# Nanobody mutations against a DUF695 domain-containing protein

The target was a DUF695 domain-containing protein from a Chloroflexota bacterium.

Target sequence: MSTWFGISTEFTLKPDYDPAALTAAIAAYNDATTPTAARLVDAETLRVETEGEMGCDTPDRLRAGLADLVERFGDGQPVKVHVISEYDYEGRSYSYWLGPKAAVLVALAQELAWRQETLAAAYNQQIGLLVDTADDAFCATEGW

Starting nanobody, numbered sequentially along the chain: EVQLVESGGGLVQAGGSLRLSCVASGITGPLGAMAWYRQPPGNERDWVATIIVDRGHEADSVKGRFTVSRDNAKNTLYLQMNSLEPEDTATYYCWDFIRDIWGQGTLVTVSS

A model of the two together, with the target as the first chain:
Amino acid sequence: MSTWFGISTEFTLKPDYDPAALTAAIAAYNDATTPTAARLVDAETLRVETEGEMGCDTPDRLRAGLADLVERFGDGQPVKVHVISEYDYEGRSYSYWLGPKAAVLVALAQELAWRQETLAAAYNQQIGLLVDTADDAFCATEGW
Amino acid sequence: EVQLVESGGGLVQAGGSLRLSCVASGITGPLGAMAWYRQPPGNERDWVATIIVDRGHEADSVKGRFTVSRDNAKNTLYLQMNSLEPEDTATYYCWDFIRDIWGQGTLVTVSS
Repeated sequence: MSTWFGISTEFTLKPDYDPAALTAAIAAYNDATTPTAARLVDAETLRVETEGEMGCDTPDRLRAGLADLVERFGDGQPVKVHVISEYDYEGRSYSYWLGPKAAVLVALAQELAWRQETLAAAYNQQIGLLVDTADDAFCATEGW
Repeated sequence: EVQLVESGGGLVQAGGSLRLSCVASGITGPLGAMAWYRQPPGNERDWVATIIVDRGHEADSVKGRFTVSRDNAKNTLYLQMNSLEPEDTATYYCWDFIRDIWGQGTLVTVSS
């Protein structure tokens, strides 16, 4: 009971996918995991969300099945997969990417740049607050 | 664009209750897995609860006191917090796993 994990992701389907092949692949994935793990959100988007009880290799097995879906039916864009695991003791999620190597490397580079910009924005916001506070203090000091 | 906005935080006495909300706006489809995290003052962000496939999971430190839930019609994630303790003082954030976005946070202060 206390050793659950979850995965969550979605990706855009290639525009010329074979609907019968996709239906069969979804059924196979769901038979190996849970009955509603993979499902269409719309005609262009496949979502995979499932949970289970932790075994040493259970997330790795789900990863292989998910990688197959992405390889066969994805549109070539990188796909980020989120894993939440109580086994991790810290309760932190981790993520991994699926897709063509070049696309994954671009996604990692973009993610790094975004994280750097987010940290810079947070830092600049704090500096702006300190400057505003200093201006108020400066005015009060000059009133002396 | 998709935004998450938390609300419901505030000052409460120990033993009290609060209900946090996280409203997702600008979405173009059903919500996927979502979570609550909290960051106590001067500490790192900690996992609190996750809802996935409409089942809630709560961290051991809050199990039995906190309950995560979701109203899909309102695209709103909730955290019901009961029997609050001073150690629950933190800024609470919601997280959307699929869209990889955080909310702004809502401050909860529990006084003894």

All structures and binding effects described here are computed estimates that only experiments could confirm.

## Candidate 1: H57F

H57F, in CDR2, was predicted to impair binding severely relative to the starting design, which remained the incumbent. The histidine had rested against target W4 and hydrogen-bonded to target E51. Phenylalanine offers a ring but cannot make that bond, a possible reason why the model could not place this variant with confidence.

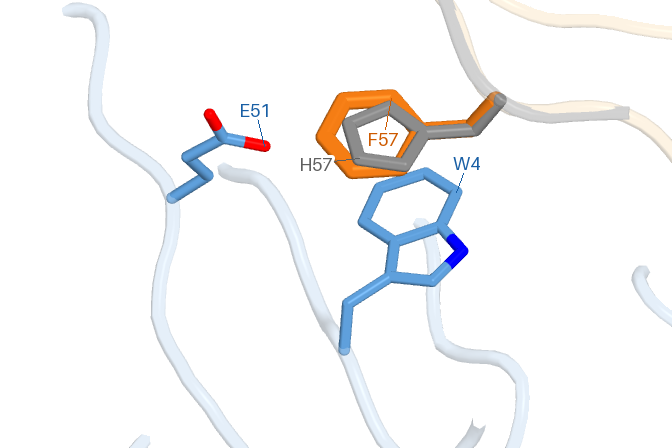
H57F laid onto the earlier pose near W4 and E51, with the old side chain gray, the new one orange and target residues blue. Only one of the repeated predictions is pictured each time, with dashes for its possible hydrogen bonds; only those that persist from model to model count as bonds in the text.

## Candidate 2: L31Y

With L31Y in CDR1, the nanobody was less likely to bind, by the model. The leucine's backbone had hydrogen-bonded to target R47, whereas tyrosine only grazed that residue, and neighboring P30 lost contact with target V41. The bulkier side chain may have disturbed the loop's backbone.

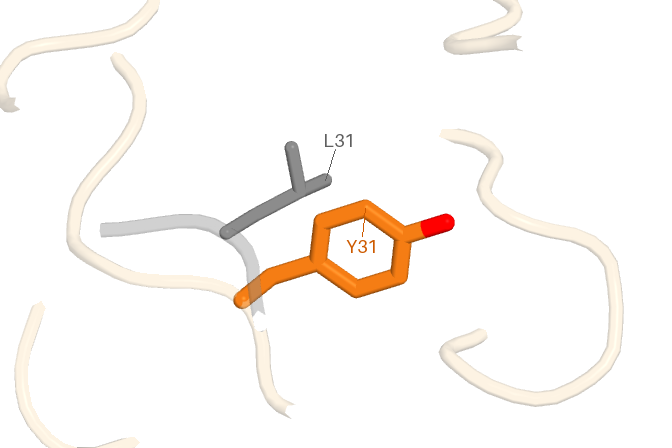
Close-up of L31Y, with no target residue near enough to be drawn.

## Candidate 3: F97Y

The CDR3 mutation F97Y was predicted to improve binding and became the incumbent. Tyrosine preserved the backbone hydrogen bond to target H82 and the packing against H82 and I84, although contact with target S8 lapsed, as did that between binder P30 and target V41. A hydroxyl may suit this partly polar surface, but the contacts did not explain the gain.

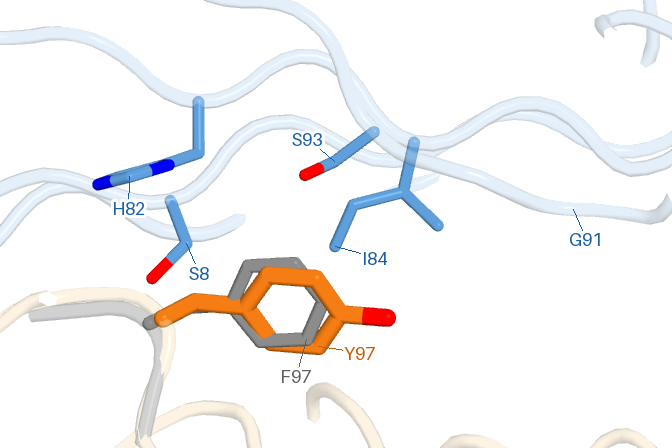
F97Y among target S8, H82, I84, G91 and S93.

## Candidate 4: A33L

The model rated A33L, in CDR1, less likely to bind than the incumbent. Leucine kept alanine's backbone hydrogen bond to target E49 and reached target S8 and I84, while binder I52 gained contact with E49. However, binder W47 and T50 both came away from target W4, and binder I98 from target T9. The extra bulk seemed to unseat other parts of the interface.

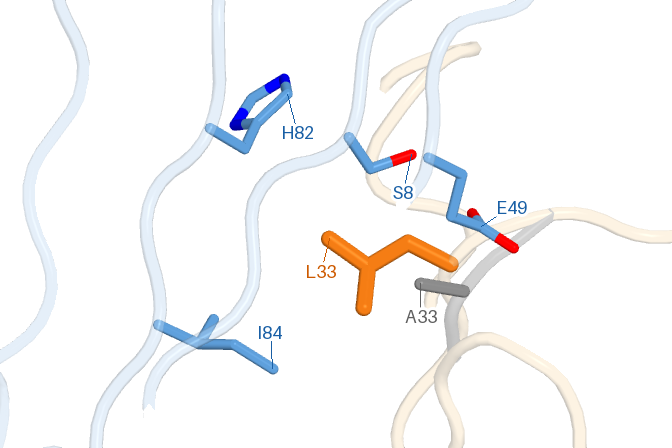
A33L with target S8, E49, H82 and I84.

## Candidate 5: T50L

Predicted binding was impaired by T50L in CDR2. Like threonine, leucine lay against target W4 and I84. Binder I52 again picked up target E49, but framework W47 lost its contact with W4, suggesting that the larger side chain crowded its neighbor off the target's indole ring.

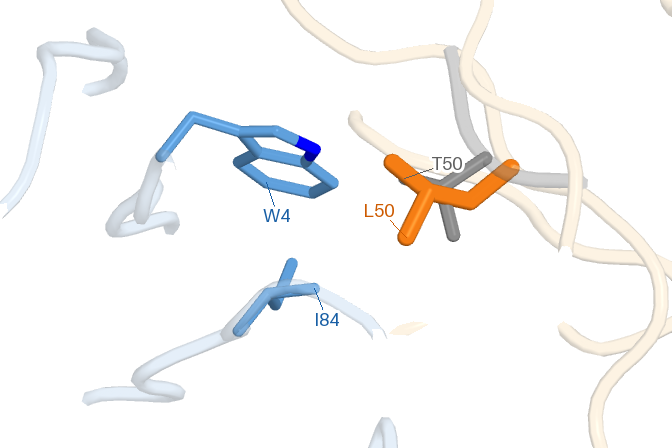
T50L beside target W4 and I84.

## Candidate 6: D100E

D100E, in CDR3, made the nanobody more likely to bind, by the model, and joined F97Y in the incumbent. Aspartate already formed a salt bridge with target K80. Glutamate retained it and also nestled against K80 and target H82, though binder Y97 gave up its own packing against H82. The extra methylene plausibly supplied more contact surface while keeping the charges paired.

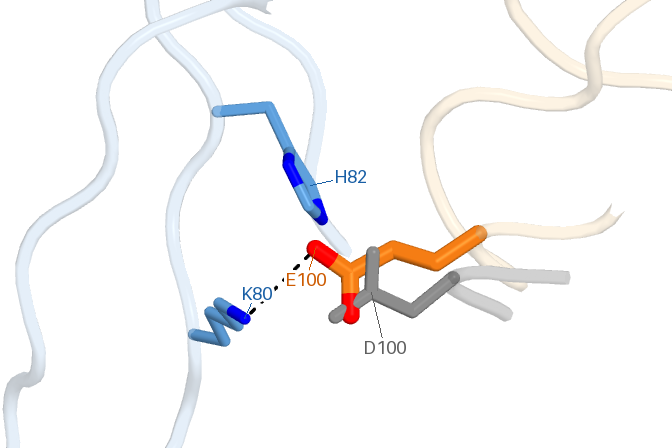
D100E with target K80 and H82.

## Candidate 7: H57F

Tried on the F97Y/D100E incumbent, H57F was predicted to impair binding greatly. Phenylalanine still touched target W4, but the hydrogen bond to target E51 was gone and the pose shifted. Binder L31 lost its backbone bond to target R47, while binder T50 and R55 stopped packing against W4 and E51, respectively. The histidine's polar contact probably helped hold the nanobody in register.

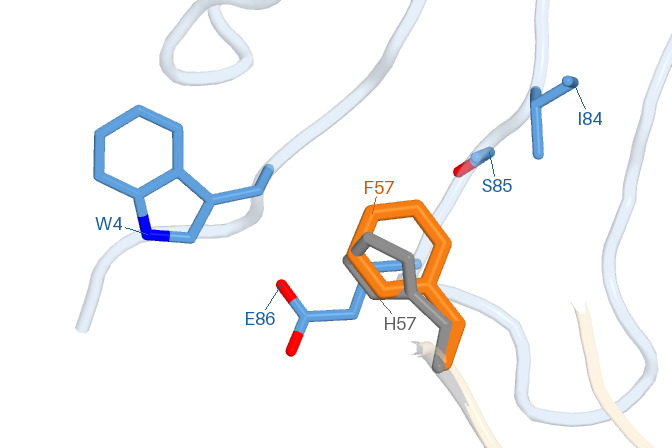
H57F with the old binder laid onto the new pose, showing target W4, I84, S85 and E86.

## Candidate 8: I98V

Trimming a CDR3 side chain with I98V was predicted to impair binding. Isoleucine had spanned target S8, T9, E10 and R47. Valine, one carbon smaller, covered the first three but fell short of R47, so that last stretch of packing appeared to matter.

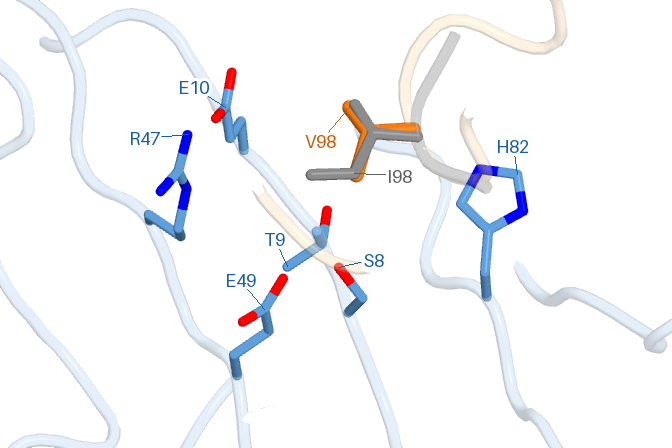
I98V among target S8, T9, E10, R47, E49 and H82.

## Candidate 9: E100Q

E100Q left the nanobody less likely to bind, by the model. Glutamine still lay against target H82 but lost both the salt bridge and the packing with target K80. Because the two side chains are nearly the same shape, the difference pointed to the negative charge.

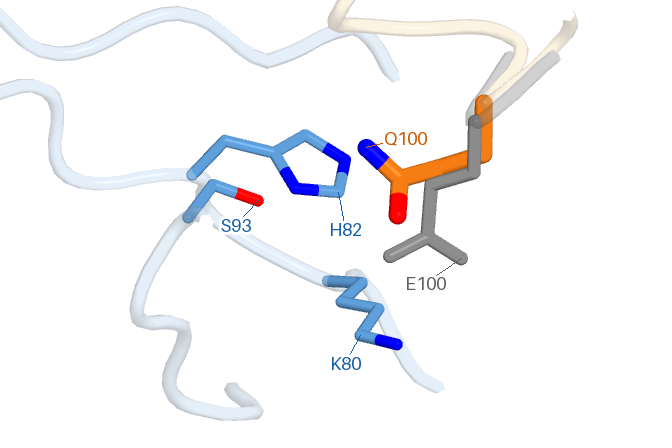
E100Q near target K80, H82 and S93.

## Candidate 10: R99K

Predicted binding was essentially unchanged by R99K in CDR3, and the incumbent kept its arginine. That residue sat close to the like charge of target R47, while lysine merely brushed target E10. Neither made a substantial favorable contact, and as both are positive, the swap did not test removing the charge.

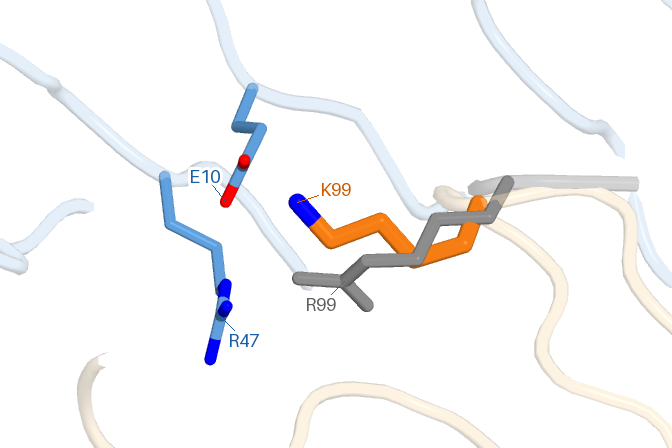
R99K with target E10 and R47.

## Candidate 11: G32M

By the model, G32M in CDR1 was far less likely to bind. Glycine had only skimmed target R47 and E49, but it lay between binder L31 and A33, whose backbones hydrogen-bonded to those residues. With methionine, no reliable binding arrangement emerged. There may be no room for a long side chain here, or the loop may need glycine's backbone freedom.

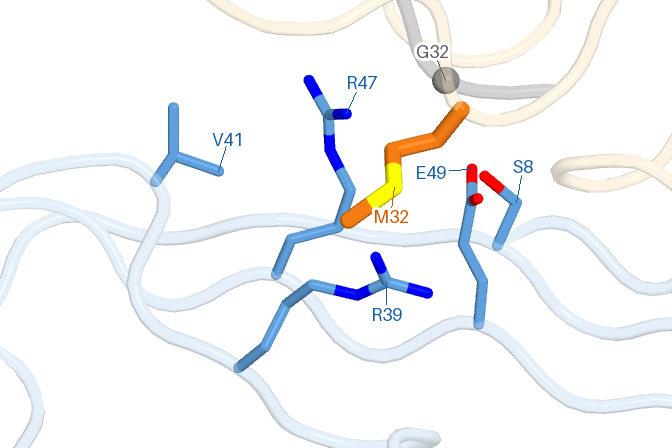
G32M laid onto the earlier pose, with target S8, R39, V41, R47 and E49.

## Candidate 12: I98H

The I98H mutation was predicted to impair binding. Histidine kept isoleucine's contacts with target S8, T9 and E10 and added hydrogen bonds to target S8 and E49, but, like valine, it missed target R47. The new bonds apparently could not repay that loss and the cost of stripping water from polar groups.

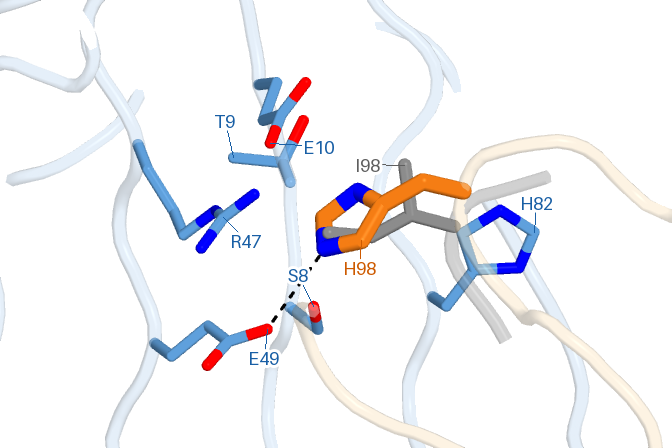
I98H among target S8, T9, E10, R47, E49 and H82.

## Candidate 13: Y97N

A large drop in predicted binding followed Y97N. In the incumbent, tyrosine lay against target I84 and S93 and hydrogen-bonded through its backbone to target H82. Asparagine lost only the S93 contact, but the starting phenylalanine had lacked that too. The likelier explanation was the missing aromatic ring, whose broad surface a small amide cannot replace.

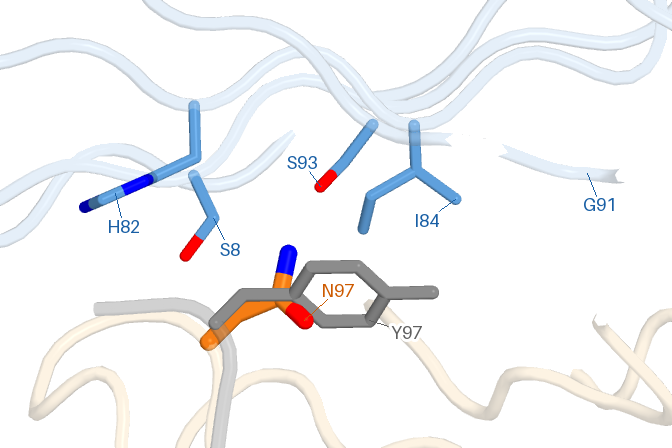
Y97N with target S8, H82, I84, G91 and S93.

## Candidate 14: E100R

Reversing the charge with E100R made the nanobody much less likely to bind, by the model. Glutamate had engaged target K80 and H82, whereas arginine found no lasting partner. The pose moved, and binder R55 lost its salt bridge with target E51. Repulsion from K80 would fit both this result and the milder penalty for neutral glutamine.

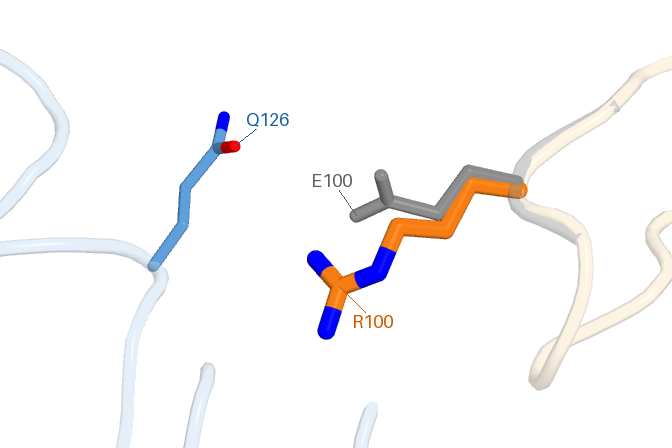
E100R with the old binder laid onto the new pose, showing target Q126.

## Candidate 15: H57R

H57R was about as likely to bind as the incumbent, by the model, and was not carried forward. Arginine maintained the contact with target W4, replaced the hydrogen bond to target E51 with a salt bridge, and added packing and a salt bridge with target E86. Unlike phenylalanine, it could still partner E51, which may explain why it was tolerated, but the extra contacts brought no clear gain.

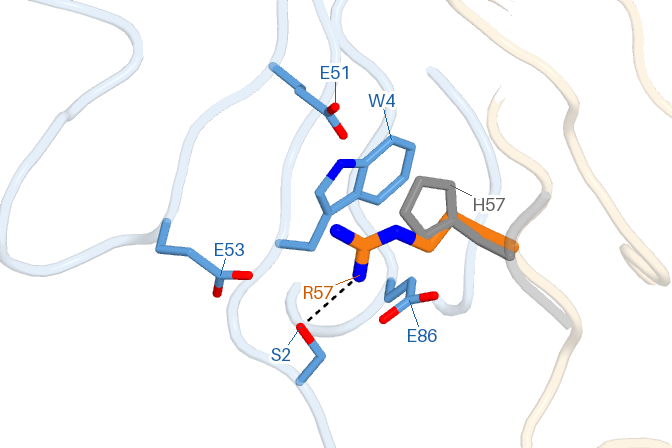
H57R among target S2, W4, E51, E53 and E86.

## Candidate 16: G32Q

G32Q was predicted to impair binding severely. Where glycine had sat lightly against target R47 and E49, glutamine left the model without a dependable pose. A polar side chain thus fared as poorly as methionine, implicating size or backbone geometry more than polarity.

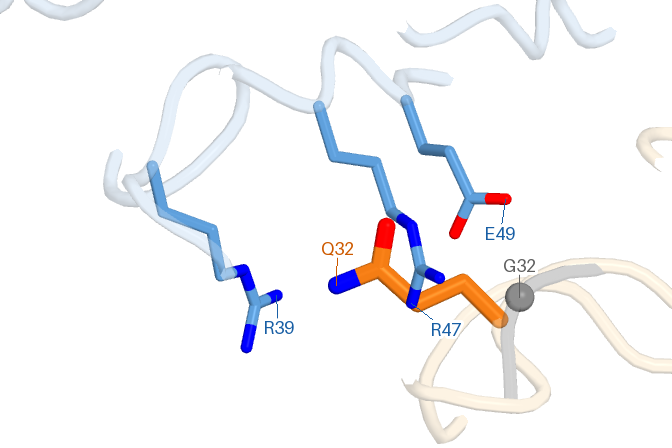
G32Q laid onto the earlier pose, with target R39, R47 and E49.

## The final design: F97Y/D100E

The best design overall was F97Y/D100E. It was predicted to bind far better than the starting nanobody, with moderate confidence in the modelled interface.

Final sequence: EVQLVESGGGLVQAGGSLRLSCVASGITGPLGAMAWYRQPPGNERDWVATIIVDRGHEADSVKGRFTVSRDNAKNTLYLQMNSLEPEDTATYYCWDYIREIWGQGTLVTVSS

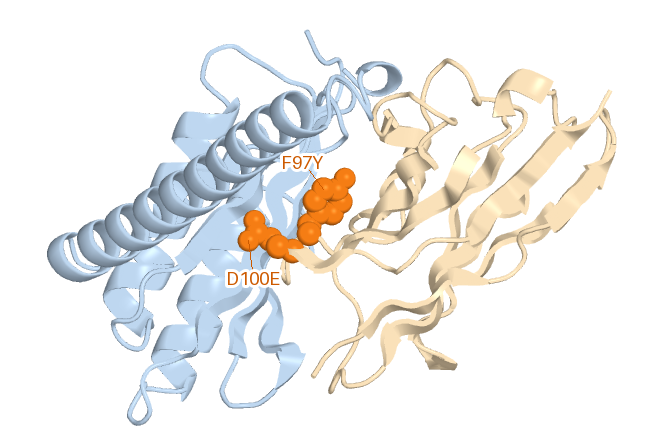
The whole final complex, with the target pale blue, the binder pale orange and the side chains that differ from the start as orange spheres.

## What this target wants from a binder

In CDR3, the predictions favored an aromatic residue at 97, tyrosine over phenylalanine, lying against target I84 and S93 with its backbone bonded to target H82. Position 98 did best with isoleucine, which reached across target S8, T9 and E10 to R47. Position 100 called for a negative charge facing target K80, preferably glutamate, while 99 accepted arginine or lysine.

In CDR1, the model favored keeping L31, glycine at 32 and a small residue at 33, where the loop's backbone bonded to target R47 and E49. In CDR2, it preferred a compact threonine at 50, sharing target W4 with framework W47, and histidine or arginine at 57, able to touch W4 and donate a hydrogen bond to target E51. Binder Y37, I52, V53 and R55 also contacted the target but were never varied.

The predictions argued against added bulk at binder positions 31, 32, 33 and 50, a nonpolar ring at 57, a small polar residue at 97, a smaller or polar one at 98, and a neutral or positive one at 100. New contacts alone did not ensure better predicted binding, especially when existing ones were displaced.